Designing a helical minibinder against a DUF3237 family protein

An exposed β-sheet asks a binder to cover nonpolar side chains while satisfying the charges and backbone groups that lie among them. This site on a DUF3237 family protein from Bacillales poses that problem across several strands and their adjoining loops. The structures and binding effects described here are computed predictions, not measurements.

Target sequence: MPKLLYKISGRFVKIDEIGNIPGGERKNFHFMGDCEGEQLKGTLRGVDYALTKDGTVHIHIHELFTTDQGEKITIERNGHSLPSEDPDMILLEGTGRAGTGSSRLAWLNEVPIVWKAWINRKDVHFSAEVYHS

Starting binder, 94 residues: MEELLKALENAGENMADVLKSIMGKGDSENAKIFLEIANKMTDEQFEEFVDYAEAALQKARKGNYKEFKEIFEEFVEFIKEVIEEILEEEEEEQ

Structure prediction before any mutation:
């Protein structure tokens, strides 16, 4: 059963409008977030190299999690948008991997992650939940 | 731009609202204003902006409010300088 690792409350802080490229429309969403979880509490910063094609947003994220103890975790996430009956909401899901040199958190190096997120189009804020699978 | 500077000064007077905005929980209008400022930054300014915001959030999370206030005051001053440079560059380009 997937176990919740942490929740993200975040916002977009810069958007690079790249435009149309082979494969779709590229936008890079720079974001920051506040993270809460049983063993993973801290701050998050990252970039989503988003690609929109045929109505689907494809997600590729590189992010840095800094724990309240100062430990650094790199996280790479891939995903895609889901159909949503609410036109104001973007629903996302995907997978990922974490990496860290922290001995306390070394178990993260062995655990694939899955995640889901939701964004209100009228807002610059987003929420996400990250699980080990 | 003058509206953005005024909004920043209001956010400086209400540190809780600015912290909430950084955490993705605050007023969407203020967050959109910060996004507009960030989109006009140089790459170097943007990296410094993110560093200040991250440091402030980290101090606030630890309950370290004295250090948070010190970092926040530096952050506000940094943003004011960024806005002034943006406005000067826009005048020179006219």

In the starting model, binder helix 3 lies against target residues Arg11 to Ile15 and the loop from Lys122 to Val124. Helix 4 crosses target Met32, Thr43 and Arg45. Every edit is made in the binder, and each trial modifies the running best, initially the starting design.

1. The variant with p.Gly24Glu and p.Glu54Lys is predicted to lose much of its affinity for the target. Beforehand, Gly24 in a binder loop grazes target Ser9 to Arg11 and His125, while Glu54 in helix 4 forms a salt bridge with target Arg45. The variant cannot be placed reliably, so its contacts are unknown. Repulsion between lysine and Arg45 is plausible, as is crowding at position 24. Neither edit is kept.

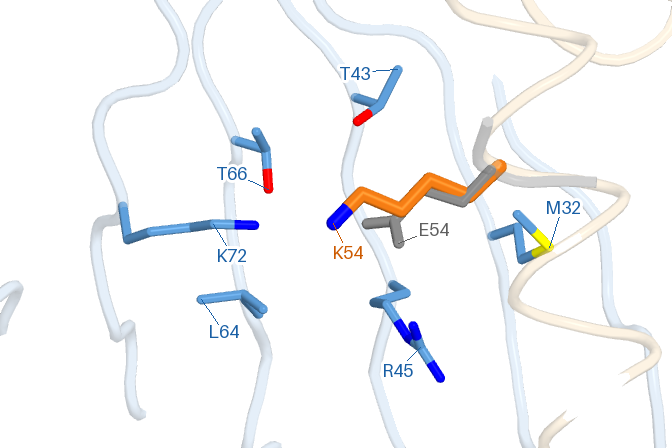
The p.Glu54Lys edit laid onto the earlier design's pose, with the old side chain gray, the new one orange and target residues, including Thr43, Arg45 and Thr66, blue. Dashes in these pictures mark polar contacts in a single prediction; the text follows the consensus of the predictions, so the two can differ.

2. The binder bearing p.Glu54Trp falls far short of the running best in predicted binding and is discarded. Tryptophan rests against target Thr43, Leu44, Arg45 and Thr66, but the salt bridge is gone. Because this edit stands alone, it suggests that broad aromatic contact cannot replace a negative charge beside Arg45.

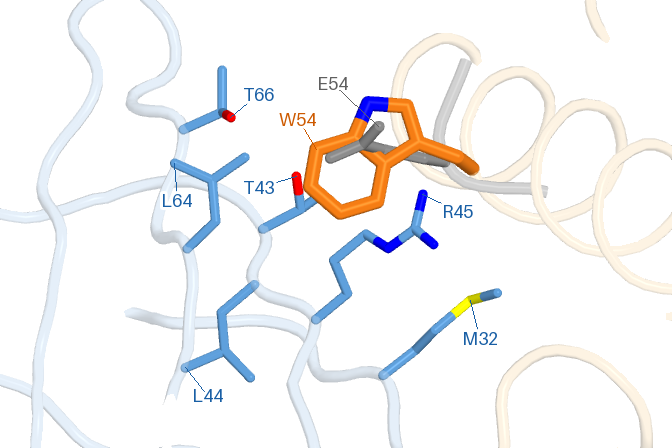
The p.Glu54Trp edit near target Thr43, Leu44, Arg45 and Thr66.

3. Binding is modelled for p.Ser21Asn with p.Leu57Ile, which together neither help nor hurt. In helix 2, Ser21 only brushes target Arg11 and His125, whereas Asn21 makes a backbone hydrogen bond to Arg11. In helix 4, isoleucine meets target Thr43 as leucine does, consistent with their similar size and hydrophobicity. The starting design remains the running best.

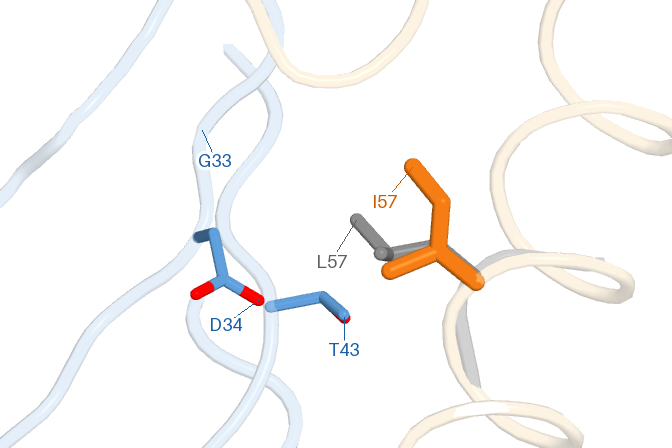
The p.Leu57Ile edit beside target Gly33, Asp34 and Thr43.

4. The variant with p.Ser28Val and p.Ala38Gly is expected to gain affinity. Both positions lie in helix 3. Ser28 hydrogen-bonds to target Asp123, and valine replaces that bond with packing against the same residue. Position 38 only skims target Val13 and Lys14, before and after. An exposed hydrogen bond may be worth little in competition with water, but neither edit can be credited separately. Both are carried forward.

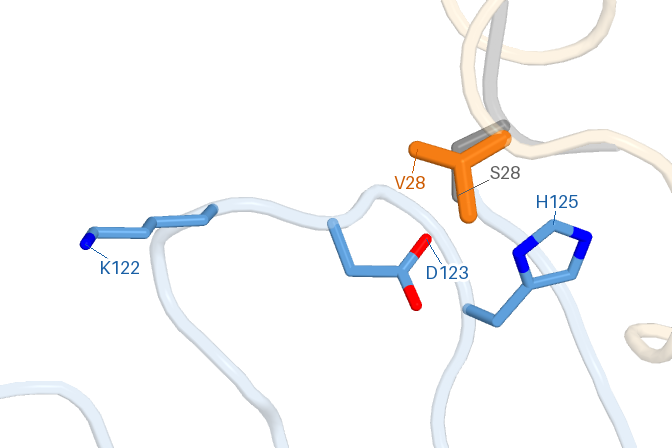
The p.Ser28Val edit with target Lys122, Asp123 and His125.

5. The binder bearing p.Ser21Thr and p.Ala53Pro underperforms the running best in predicted binding. Thr21 lacks the backbone hydrogen bond that Ser21 now makes to target Arg11. Pro53 keeps alanine's contact with target Met32, but binder Gln58 leaves target Thr43, and new packing on target Gly33 and Asp68 does not compensate. Proline, having no amide hydrogen, may distort helix 4, although either edit could be responsible. Both are dropped.

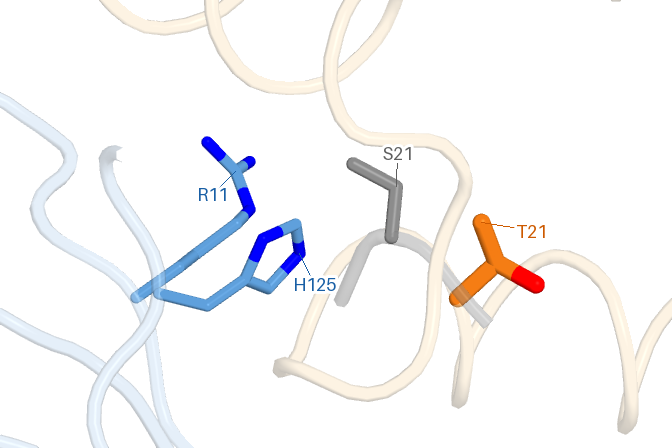
The p.Ser21Thr edit near target Arg11 and His125.

6. Binding is computed for p.Asp27Asn, which makes no appreciable difference. Asp27, in a binder loop, lies at the fringe of target His125, and asparagine finds no lasting partner. The negative charge here appears to contribute little, and the edit is not retained.

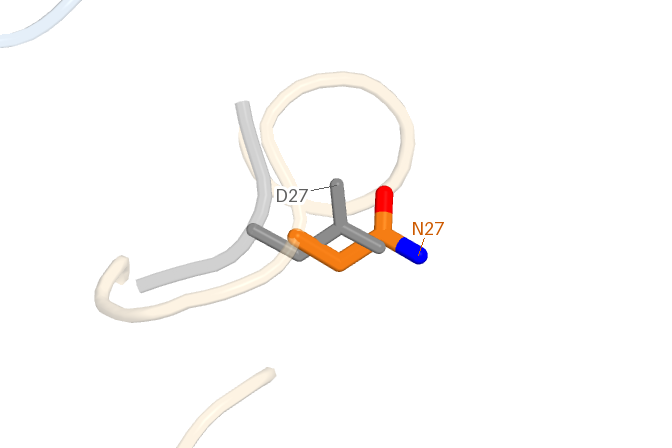
The p.Asp27Asn edit, with no target residue close enough to draw.

7. The variant with p.Val28Pro and p.Phe72Leu is predicted to keep the affinity of the running best. Proline gives up the packing on target Asp123, and position 72 in helix 5 has no steady contact either way. Binder Gly24 gains a backbone hydrogen bond to target His125, while Ser21 loses its bond to target Arg11 and Leu57 its packing on target Thr43. The Asp123 contact therefore seems dispensable, which weakens it as an explanation for trial 4. Neither edit is adopted.

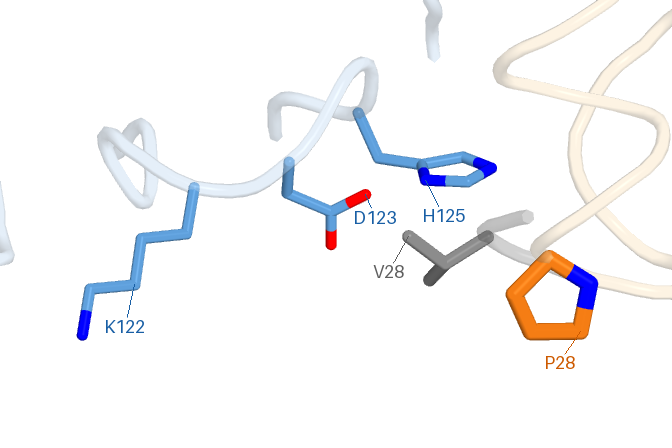
The p.Val28Pro edit beside target Lys122, Asp123 and His125.

8. The binder bearing p.Met15Ala and p.Met23Arg outperforms the running best in predicted binding. Both edits fall in helix 2, where position 15 has no steady target contact with either side chain. Arg23 preserves methionine's packing on target Asp34 and adds a salt bridge to it. Binder Ser21 exchanges its backbone bond for hydrogen bonds to target Arg11 and His125, Ile22 settles against Arg11, and Leu57 loosens from target Thr43. Charge pairing is a likely contributor, although it is not isolated. Both edits are carried forward.

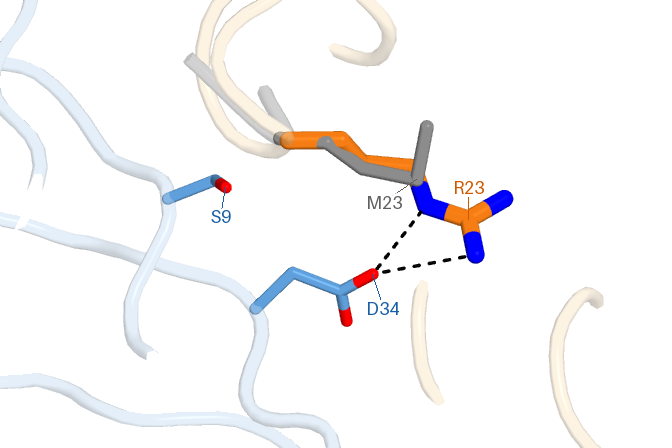
The p.Met23Arg edit with target Ser9 and Asp34.

9. Binding is modelled for p.Met1Leu, which neither helps nor hurts. Neither side chain at the binder's amino terminus engages the target persistently, so this conservative exchange presumably has little to act on. The running best stands.

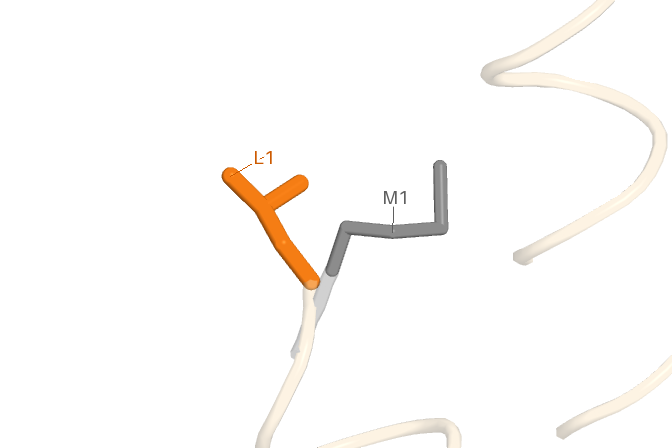
The p.Met1Leu edit, with no target residue within drawing range.

10. The variant with p.Gly24Ser and p.Lys32Tyr is expected to lose affinity sharply. Ser24 turns a glancing loop contact into a backbone hydrogen bond to target Ser9. In helix 3, Tyr32 retains lysine's bond to the backbone of target Lys122 and adds packing on Lys122 and Val124. Binder Leu57 also gains packing, but Ser21 loses its bond to target His125 and Val28 leaves target Asp123. These contacts do not readily explain so large a loss. Trial 1 also replaces Gly24, hinting that the loop needs glycine's small size or flexibility. Both edits are discarded.

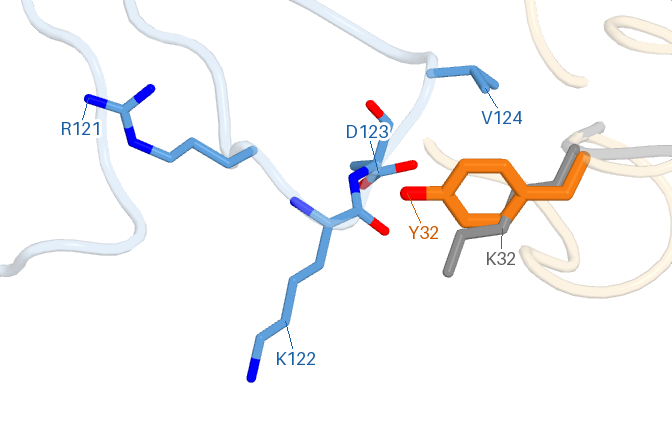
The p.Lys32Tyr edit near target Arg121, Lys122, Asp123 and Val124.

11. The binder bearing p.Asn39Ser and p.Tyr65Thr is predicted to perform like the running best. Serine in helix 3 reproduces asparagine's hydrogen bond to the backbone of target Ile15, so the shorter polar group seems sufficient. Position 65 in helix 5 stays without a stable target partner. Binder Leu35 gains packing on target Phe12 and Glu47 pairs with target Arg45, without evident benefit. Neither edit is kept.

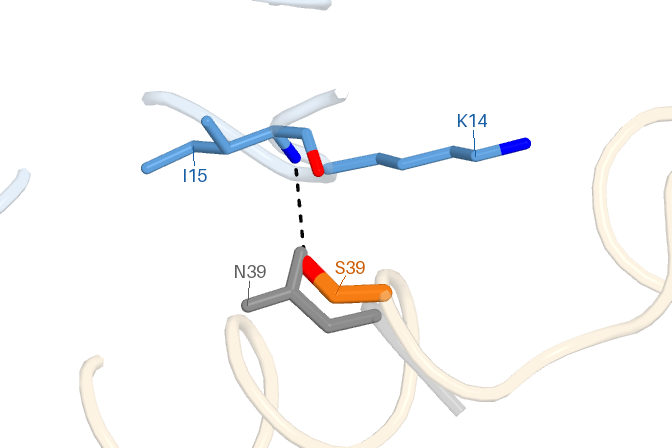
The p.Asn39Ser edit beside target Lys14 and Ile15.

12. Binding is computed for p.Leu57Ile alone, which leaves it essentially unchanged. Leucine now only grazes target Thr43, and isoleucine makes firmer contact. Together with trial 3, this suggests that either aliphatic shape serves here. Leucine stays.

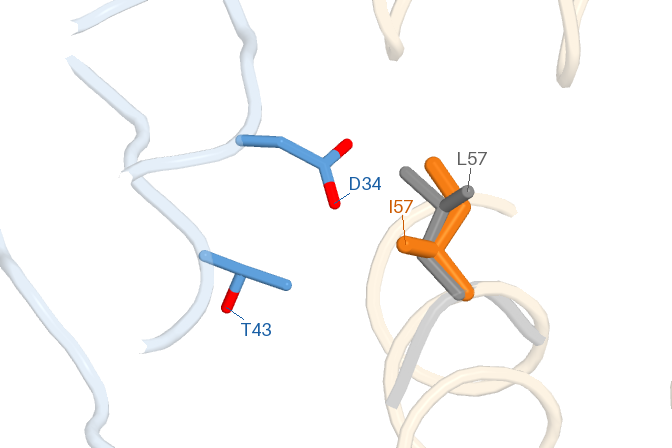
The p.Leu57Ile edit with target Asp34 and Thr43.

13. The variant with p.Gln58Glu and p.Lys62Pro is predicted to lose affinity. In helix 4, Gln58 hydrogen-bonds to and rests on target Thr43, and Lys62 lies against target Asp68. Neither replacement holds a contact. Binder Ile22 also loses packing on target Arg11 and Gly33, though Glu54 gains some on target Met32 and Arg45. A more negative helix may suit this acidic region poorly, and proline may disturb the backbone. The pair is set aside.

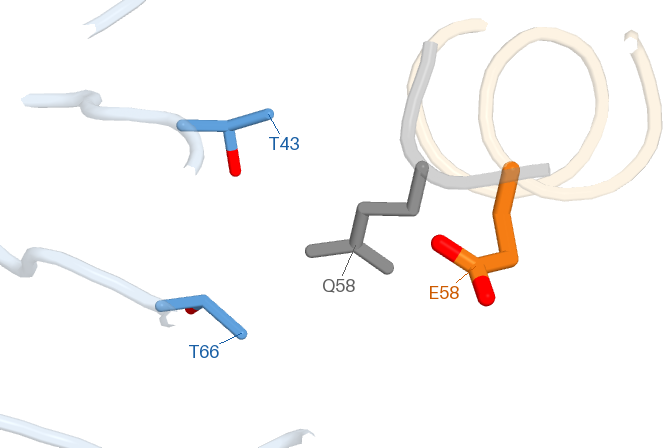
The p.Gln58Glu edit near target Thr43 and Thr66.

14. The binder bearing p.Arg23Ile and p.Ala31Leu greatly underperforms the running best in predicted binding. Ile23 forfeits the packing and salt bridge with target Asp34 and merely brushes target Arg11. In helix 3, Leu31 meets target Val124 and His125 but lacks alanine's backbone hydrogen bond to Arg11. Binder Ser21 loses its hydrogen bonds, Ile22 trades packing on Arg11 for a backbone bond, and Phe34 and Leu57 gain packing. Lost charge pairing and added bulk may both contribute. Neither edit is kept.

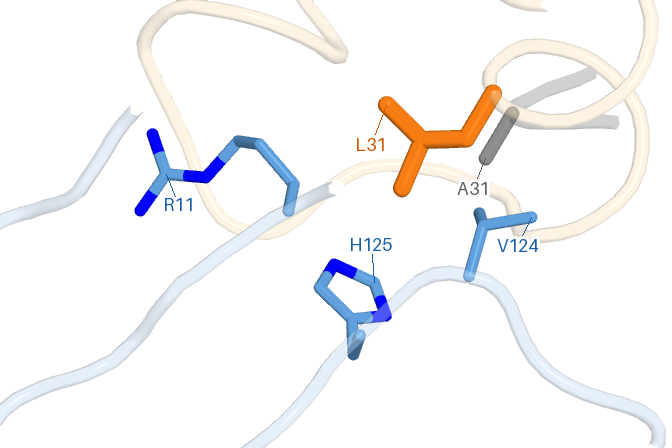
The p.Ala31Leu edit beside target Arg11, Val124 and His125.

15. Binding is modelled for p.Asn39Ser alone, which neither helps nor hurts. The hydrogen bond to the backbone of target Ile15 survives, and binder Leu35 again reaches target Phe12. As in trial 11, the two polar side chains appear interchangeable. Asparagine is retained.

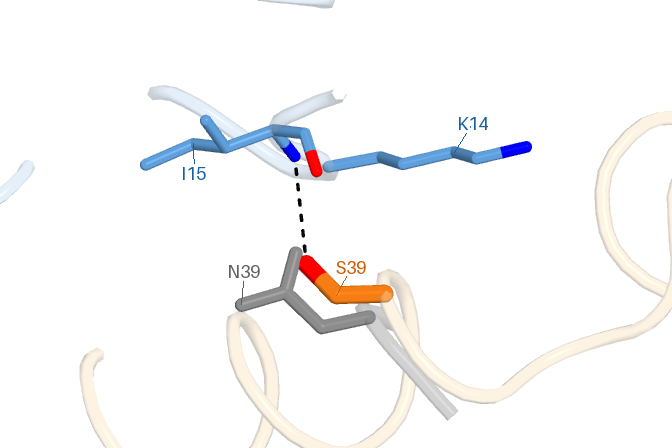
The p.Asn39Ser edit with target Lys14 and Ile15.

16. The variant with p.Lys32Asn and p.Gln58Thr is expected to lose affinity. Asn32 no longer bonds to the backbone of target Lys122, Thr58 no longer bonds to target Thr43, and both make only slight contact. Binder Ser21 also loses its bond to target His125. New hydrogen bonds from binder Gly24 to target Ser9 and from Lys62 to the backbone of target Asp68 do not compensate. The shorter side chains probably lack reach, though their effects cannot be separated. Both edits are dropped.

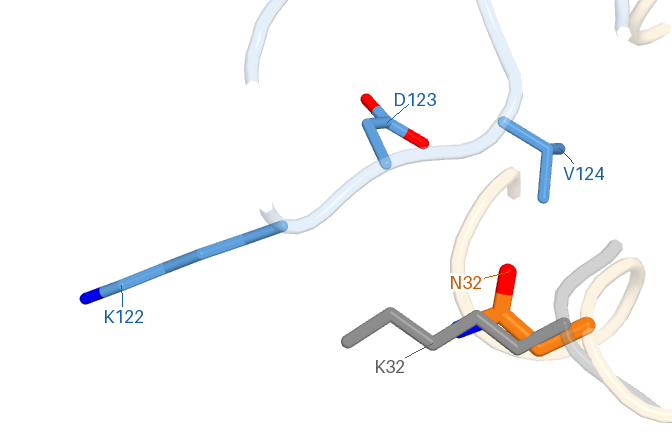
The p.Lys32Asn edit near target Lys122, Asp123 and Val124.

17. The binder bearing p.Asn14Phe outperforms the running best in predicted binding. Position 14 in helix 2 has no steady target contact before or after, yet binder Phe34 now packs against target Arg11 and Val13, and Phe49 against target Met32. The effect seems indirect: the new ring may consolidate the binder's core and so position these other aromatic residues. The edit is kept.

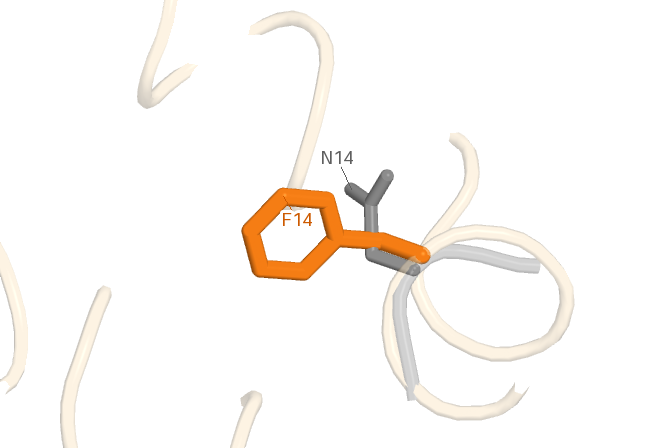
The p.Asn14Phe edit, with no target residue near enough to draw.

The best design overall is that of trial 17, which carries p.Asn14Phe, p.Met15Ala, p.Met23Arg, p.Ser28Val and p.Ala38Gly. Its predicted binding is far better than that of the starting design, and its interface is modelled with confidence.

Final sequence: MEELLKALENAGEFAADVLKSIRGKGDVENAKIFLEIGNKMTDEQFEEFVDYAEAALQKARKGNYKEFKEIFEEFVEFIKEVIEEILEEEEEEQ

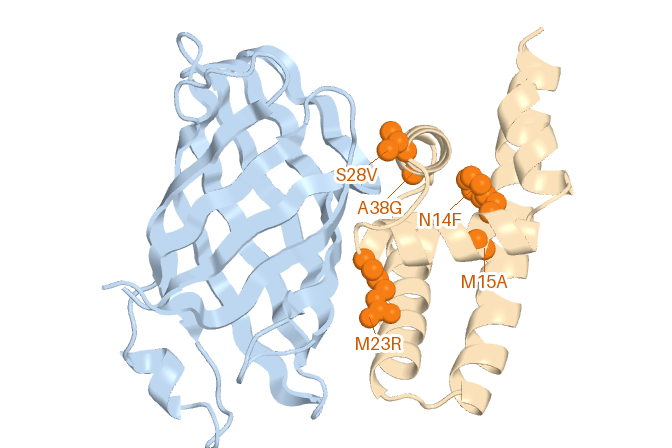
The whole final complex, with the target pale blue, the binder pale orange and side chains that differ from the start as orange spheres.

The predictions favor a hydrophobic center bordered by matched charges. Binder Ile22, Phe34, Leu35, Phe46, Phe49, Val50 and Ala53 cover the surface around target Val13 and Met32, apparently supported by binder Phe14. Acidic binder residues meet the basic side of the site, with Asp43 at target Lys14, and Asp51 and Glu54 at target Arg45. Basic binder residues meet the acidic side, with Arg23 at target Asp34, and Arg61 at target Asp34, Glu36 and Asp68. Of these pairings, only that of Glu54 is tested by a lone edit, and most of the hydrophobic center is never varied.

The favored models also keep hydrogen bonds from binder Ser21 to target Arg11 and His125, and from the backbone of the small Ala31 to Arg11. Long polar side chains at binder positions 32 and 58 reach target Lys122 and Thr43, respectively. Position 39 accepts asparagine or serine, and position 57 leucine or isoleucine. The predictions argue most directly against giving up the acid at position 54. On the weaker evidence of paired edits, they also disfavor replacing Gly24 or Arg23, enlarging Ala31, shortening Lys32 or Gln58, making position 58 acidic, and placing proline in helix 4.